# Nanobody substitutions against a KANL3/Tex30 alpha/beta hydrolase-like protein

The target is a KANL3/Tex30 alpha/beta hydrolase-like domain-containing protein from Mycobacteriales.

Target sequence, possibly a single domain: MSSVSEFDVSDDDGGASEDRVVGTLHRPDADPRAVVVLAHGAGANREATILVAVADELCARGLAVARIDLPYRQRRPKGPPSPSGAGRDRDGIRAATAHVGAVVDRDVPVFVGGHSYGGRQASMVAAESPGLVDGLILTSYPLHPPGKPDRLRTEHFPEIDCGVVVVHGASDPFATHDELVAALELVPGPTTLVEIAGVGHDLRPDRKPVAALTGDAVFAALF

Starting nanobody, numbered sequentially: QVQLVESGGGLVQPGGSLRLSCAASGFDFGSYHATWVRQAPGKGPEWIATILNNGNTLYDDSTKGRFTISRDNAKNTLYLQMTSLKPEDTALYYCAKANILVIGREQPHFYYRGPGTQVTVSS

All structures and substitution effects here come from computational prediction, not measurement.

## CDR3 along the target's strand

Step 1 makes N99K and R105I in the binder. N99 shares a backbone hydrogen bond with target T191, while R105 rests against target H177 and hydrogen-bonds to it. The pair outperforms the starting design in silico and becomes the template, the best design so far and the base for further substitutions.

K99 hydrogen-bonds to the backbone of target E185 and V187 and touches P188, and I105 lies against target H177 and E195. Lysine's longer reach may help, but either substitution could account for the gain.

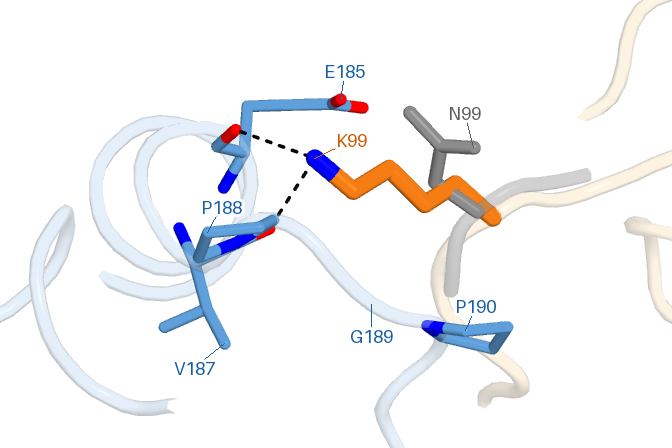
N99K near target E185, V187 and P188, with the old side chain gray, the new one orange and target residues blue. Dashes in these pictures mark polar contacts in a single prediction; the text goes by what most predictions agree on, which may be fewer bonds.

## CDR2 at the helix end, and the CDR3 flanks

Step 2 is N56S. Binder N56 sits against target A220, near the end of a helix, and hydrogen-bonds to its backbone. Predicted affinity is lower, so the template stays. The variant cannot be placed reliably, but serine may be too short to make the amide's bond.

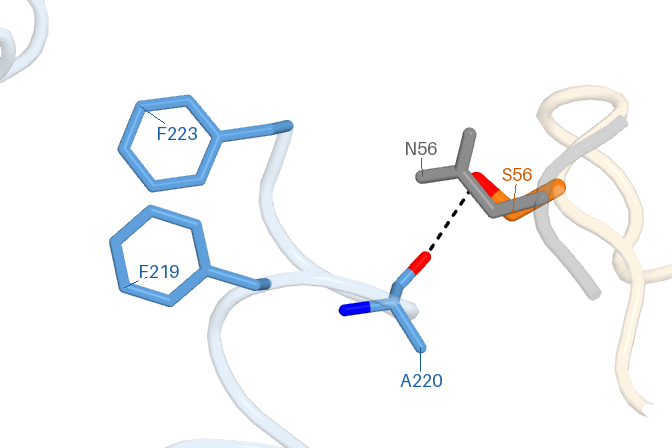
N56S beside target F219, A220 and F223.

In step 3, L58H replaces a CDR2 leucine that also leans on target A220. This is predicted to destabilize the complex severely and is dropped. There is no trustworthy structure to inspect, though a polar imidazole is plausibly a poor partner for alanine's methyl group.

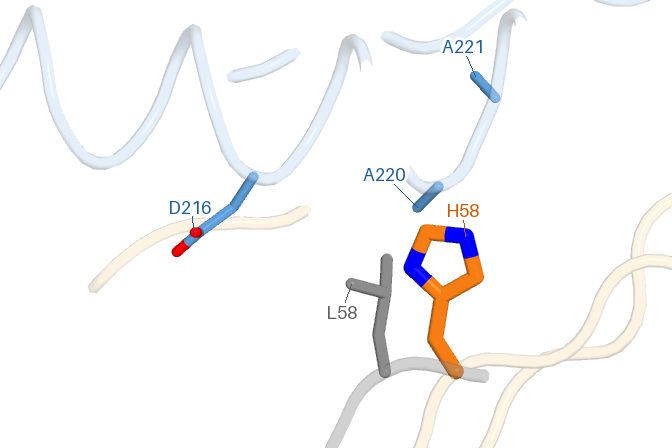
L58H with target D216, A220 and A221.

Step 4 combines E106D and P108L, at CDR3 positions with no lasting target contact. Predicted affinity is essentially unchanged, and the template is retained. Neither new residue engages the target, which may explain the tolerance. Elsewhere, binder I103 picks up target A217 while binder I105 loses target H177.

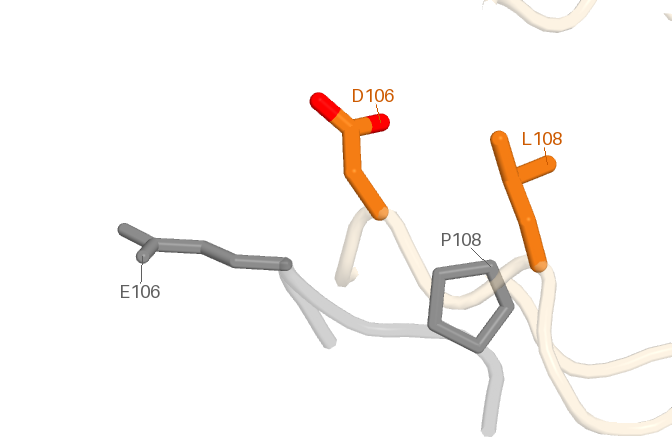
E106D and P108L, with no target residue near enough to draw.

Step 5 tries N56R, replacing the amide bonded to the backbone of target A220. It underperforms in silico by a wide margin, so N56 remains. The binding geometry is uncertain. Arginine can donate hydrogen bonds too, so this result and serine's suggest that the site needs a donor of a particular length and shape.

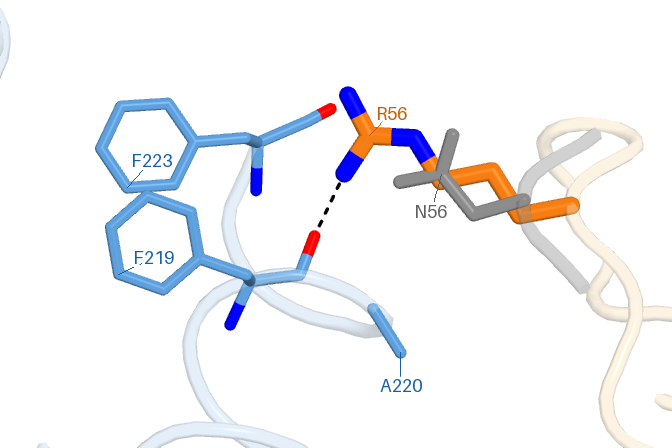
N56R next to target F219, A220 and F223.

Step 6 pairs I100Y with F110L in CDR3. I100 nestles against the target helix at V181, L184 and E185, whereas F110 has no consistent partner. The pair is expected to reduce affinity and is set aside. No dependable arrangement emerges. Tyrosine may be too bulky for this patch, but its effect cannot be separated from that of F110L.

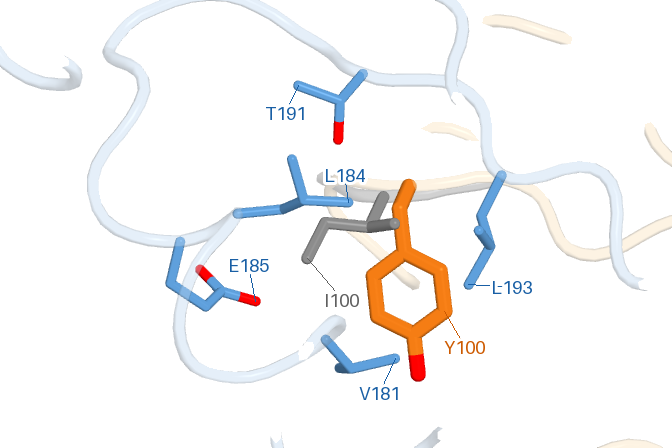
I100Y among target V181, L184 and E185.

Step 7 brings back N56S together with I103R. N56 bonds to target A220, while I103 pairs its backbone with target L193 and E195 and rests on V194. Predicted affinity is far lower, and neither is kept.

The new contacts are unresolved. Because the loss exceeds that of N56S alone on the same template, I103R appears to add its own cost, probably by bringing a charge onto a hydrophobic surface.

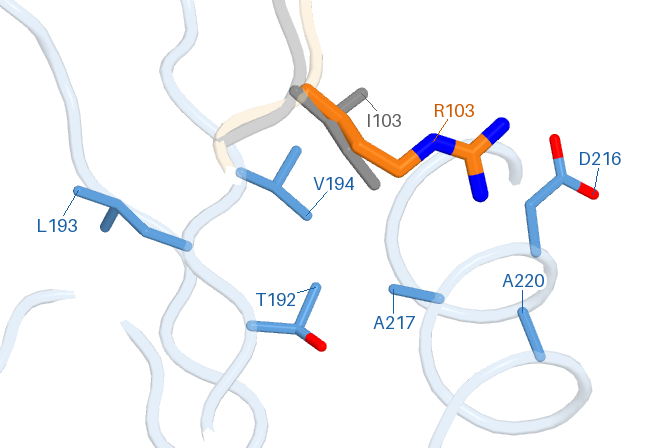
I103R near target L193, V194 and A217.

## The CDR3 base and the surface around target P190

Step 8 makes A98S at the base of CDR3, where the alanine has no regular contact with the target. It is predicted to stabilize the complex and joins the template.

S98 also stays off the target, but its neighbor K99 gains a salt bridge with target E185. Meanwhile, binder L58 and V102 lose their contacts with target A220 and L193, respectively. The benefit may be indirect, through a shift in how the loop sits.

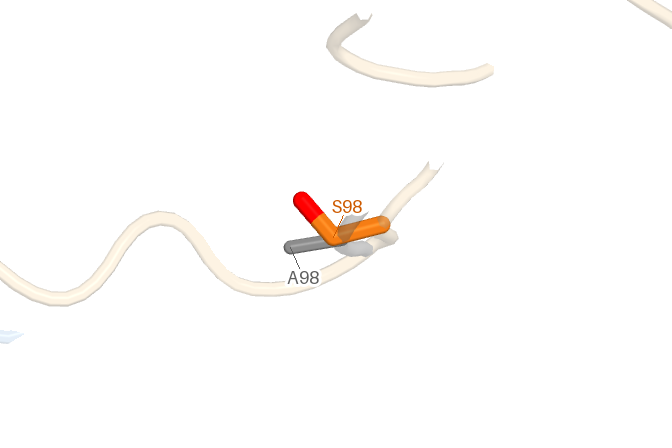
A98S, with no target residue within drawing range.

Step 9 introduces H33F in CDR1 and N54D in CDR2. H33 lies against target P190 and hydrogen-bonds to the backbone of T191, and N54 bonds to the backbone of target A220 and A221. Together they are expected to reduce affinity sharply, so the template is unchanged.

No convincing bound structure results. Phenylalanine cannot make histidine's hydrogen bond, and aspartate would offer backbone carbonyls a negative charge instead of a donor. Either or both could be responsible.

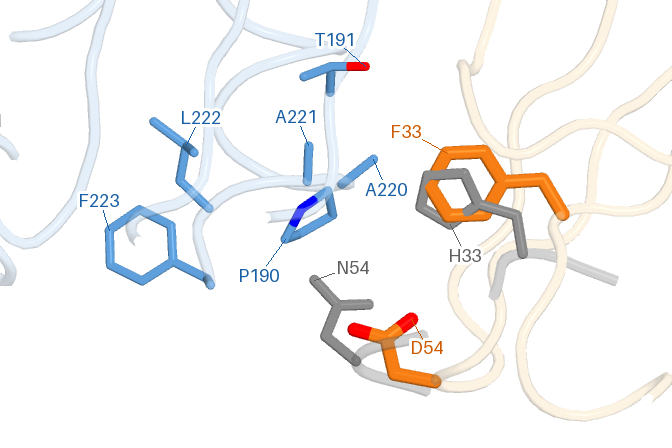
H33F and N54D with target P190, T191, A220 and A221.

## The paired strands and the helix end

Step 10 combines F29L and L101F. F29, in CDR1, makes no persistent target contact. L101 pairs its backbone with target T191 and L193 and touches T192. This variant outperforms the template in silico, and both substitutions carry forward.

F101 keeps the backbone pairing, though not the packing against target T192. Binder L58 and V102 regain target A220 and L193, while binder L52 loses target A221. These shifts do not reveal which substitution helps.

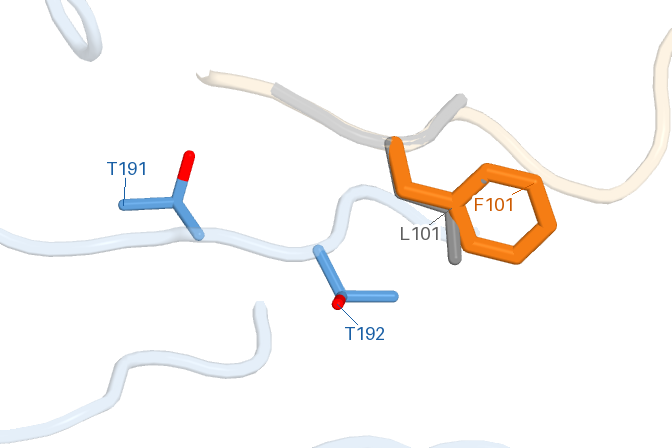
L101F beside target T191 and T192.

Step 11 tests N56V with G104N. In this template, N56 touches target A220 and bonds to the backbone of F219, A220 and F223, while G104 only grazes target E195. Predicted affinity is much lower, and the pair is discarded.

V56 still touches target A220, but its side chain cannot hydrogen-bond. Binder N104 and N54 gain bonds to the backbone of target E195 and F223, respectively, while binder L58 and I105 lose packing. Losing the N56 amide is a likely cause, although replacing a flexible glycine may also matter.

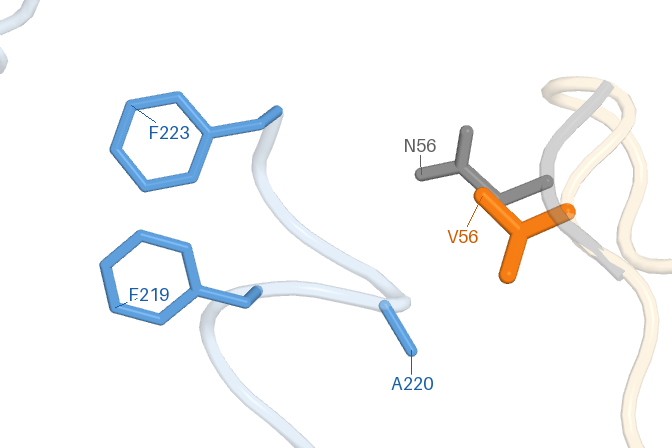
N56V facing target F219, A220 and F223.

In step 12, the substitutions are L58I and K99P. L58 contacts target A220. K99 bonds to the backbone of target E185, V187 and T191 and lies along E185 and G189. The combination is predicted to destabilize the complex strongly and is not adopted.

I58 now only brushes target A220. P99 bonds to target T191 but lacks lysine's other contacts, and binder I100 and V102 lose target E185 and L193. Lost reach at 99 and altered branching at 58 are both plausible costs.

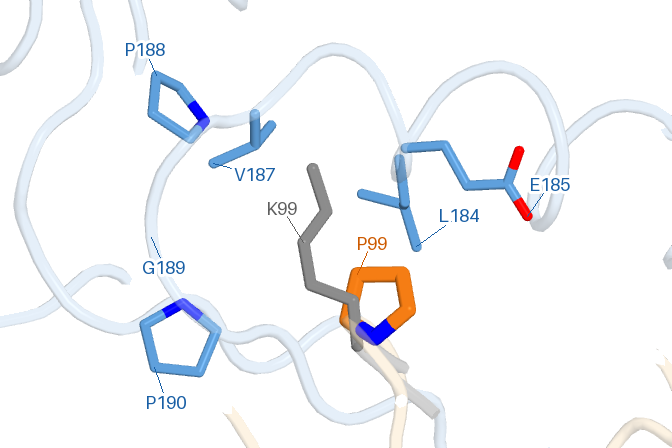
K99P near target E185, V187 and G189.

Step 13 makes N56P alone, at the asparagine bonded to target F219, A220 and F223. It underperforms heavily in silico, leaving the template as it is. Like valine, P56 touches target A220 without the hydrogen bonds, and binder L58 loses its contact. Packing alone seems insufficient here, and proline may also strain CDR2.

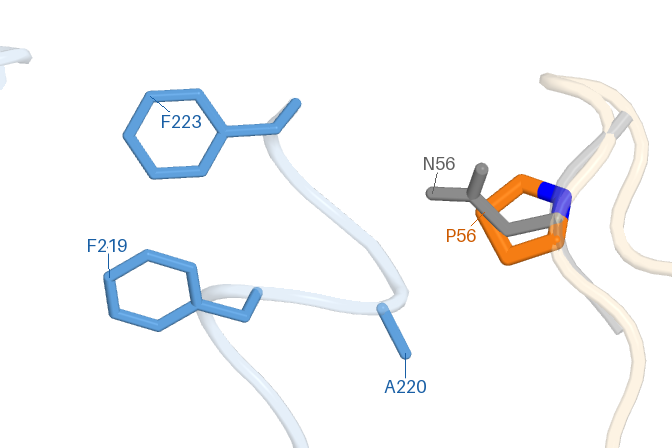
N56P alongside target F219, A220 and F223.

## CDR3 near target H177 and the strand

Step 14 couples I105N with Q107F. I105 rests on target E195, and Q107 has no stable target contact. Predicted affinity is higher, making this the template.

N105 only skims target H177, and F107 finds no steady partner. However, binder F110 now meets target V181, and binder K99 meets target P190. A change in CDR3 conformation could underlie the gain.

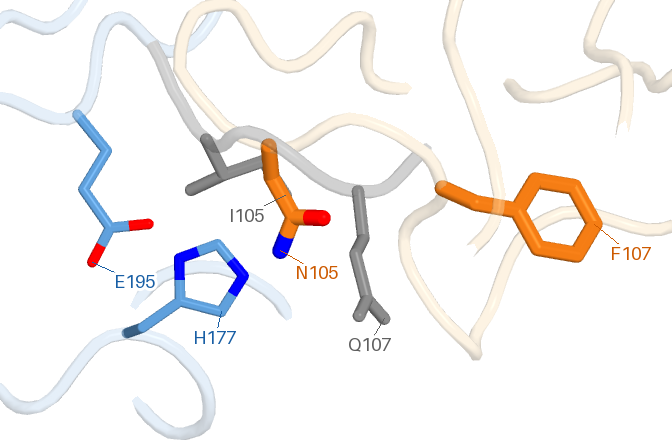
I105N and Q107F with target H177 and E195.

Step 15 is F101M, at the residue whose backbone pairs with target T191 and L193. It is expected to reduce affinity greatly, so F101 stays. M101 retains the pairing, and binder K99 loses target P190. That hardly explains so large an effect, though the rigid ring may support the loop better than flexible methionine.

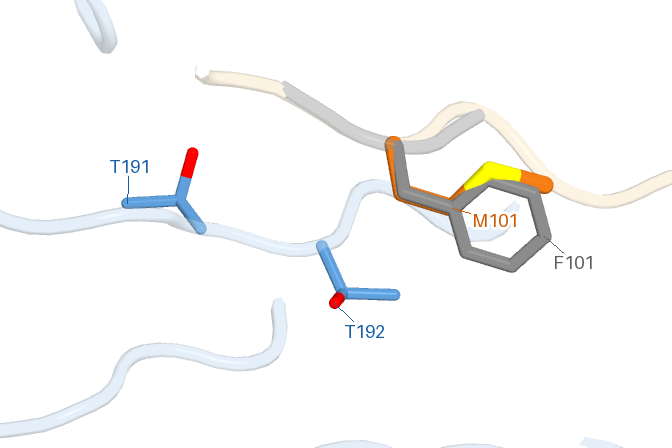
F101M next to target T191 and T192.

Step 16 applies N105I to the asparagine that lightly touches target H177. The substitution is expected to enhance affinity and is kept. I105 settles against target H177 and E195, probably because its branched hydrocarbon covers their nonpolar portions better.

This variant differs from the step 10 template only by Q107F, which suggests that F107 drove the gain in step 14 despite I105N.

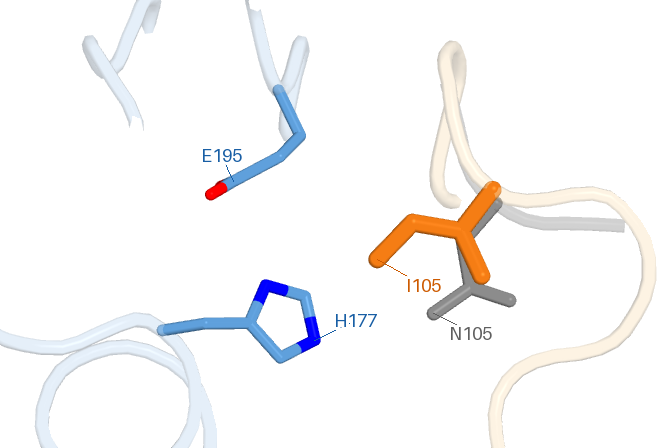
N105I near target H177 and E195.

## The whole interface

The step 16 design is the best overall, with far higher predicted affinity than the start. It carries F29L, A98S, N99K, L101F, R105I and Q107F.

Final sequence: QVQLVESGGGLVQPGGSLRLSCAASGFDLGSYHATWVRQAPGKGPEWIATILNNGNTLYDDSTKGRFTISRDNAKNTLYLQMTSLKPEDTALYYCAKSKIFVIGIEFPHFYYRGPGTQVTVSS

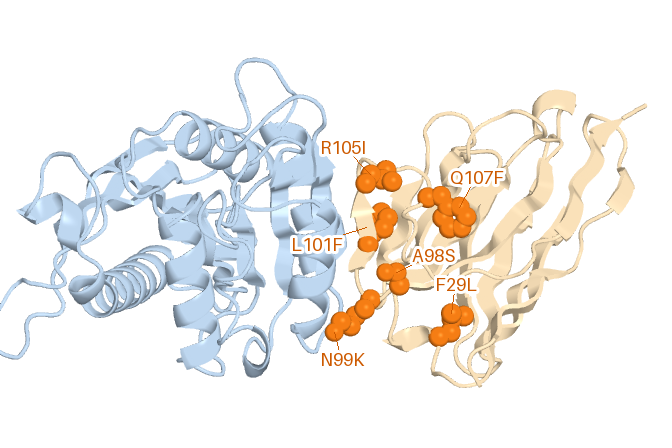
The final complex, with the target pale blue, the binder pale orange and side chains that differ from the start as orange spheres.

The predictions favor a CDR3 that pairs with the target's T191–E195 strand through the backbones of binder residues 99, 101 and 103. Along it, they favor lysine at 99 to reach target E185, phenylalanine at 101, and branched hydrophobic residues at 100, 102, 103 and 105. Binder S98 and F107 appear to help indirectly.

Outside CDR3, the preferred binder keeps H33 against target P190, L58 against target A220, and asparagines at 54 and 56 to hydrogen-bond to the backbone at the helix end. The evidence is strongest for N56, where every variant tried lowers predicted affinity.

The predictions also argue against histidine at binder position 58, methionine at 101 and arginine at 103. F33, D54, P99 and Y100 deserve caution too, although each is tested only alongside another substitution.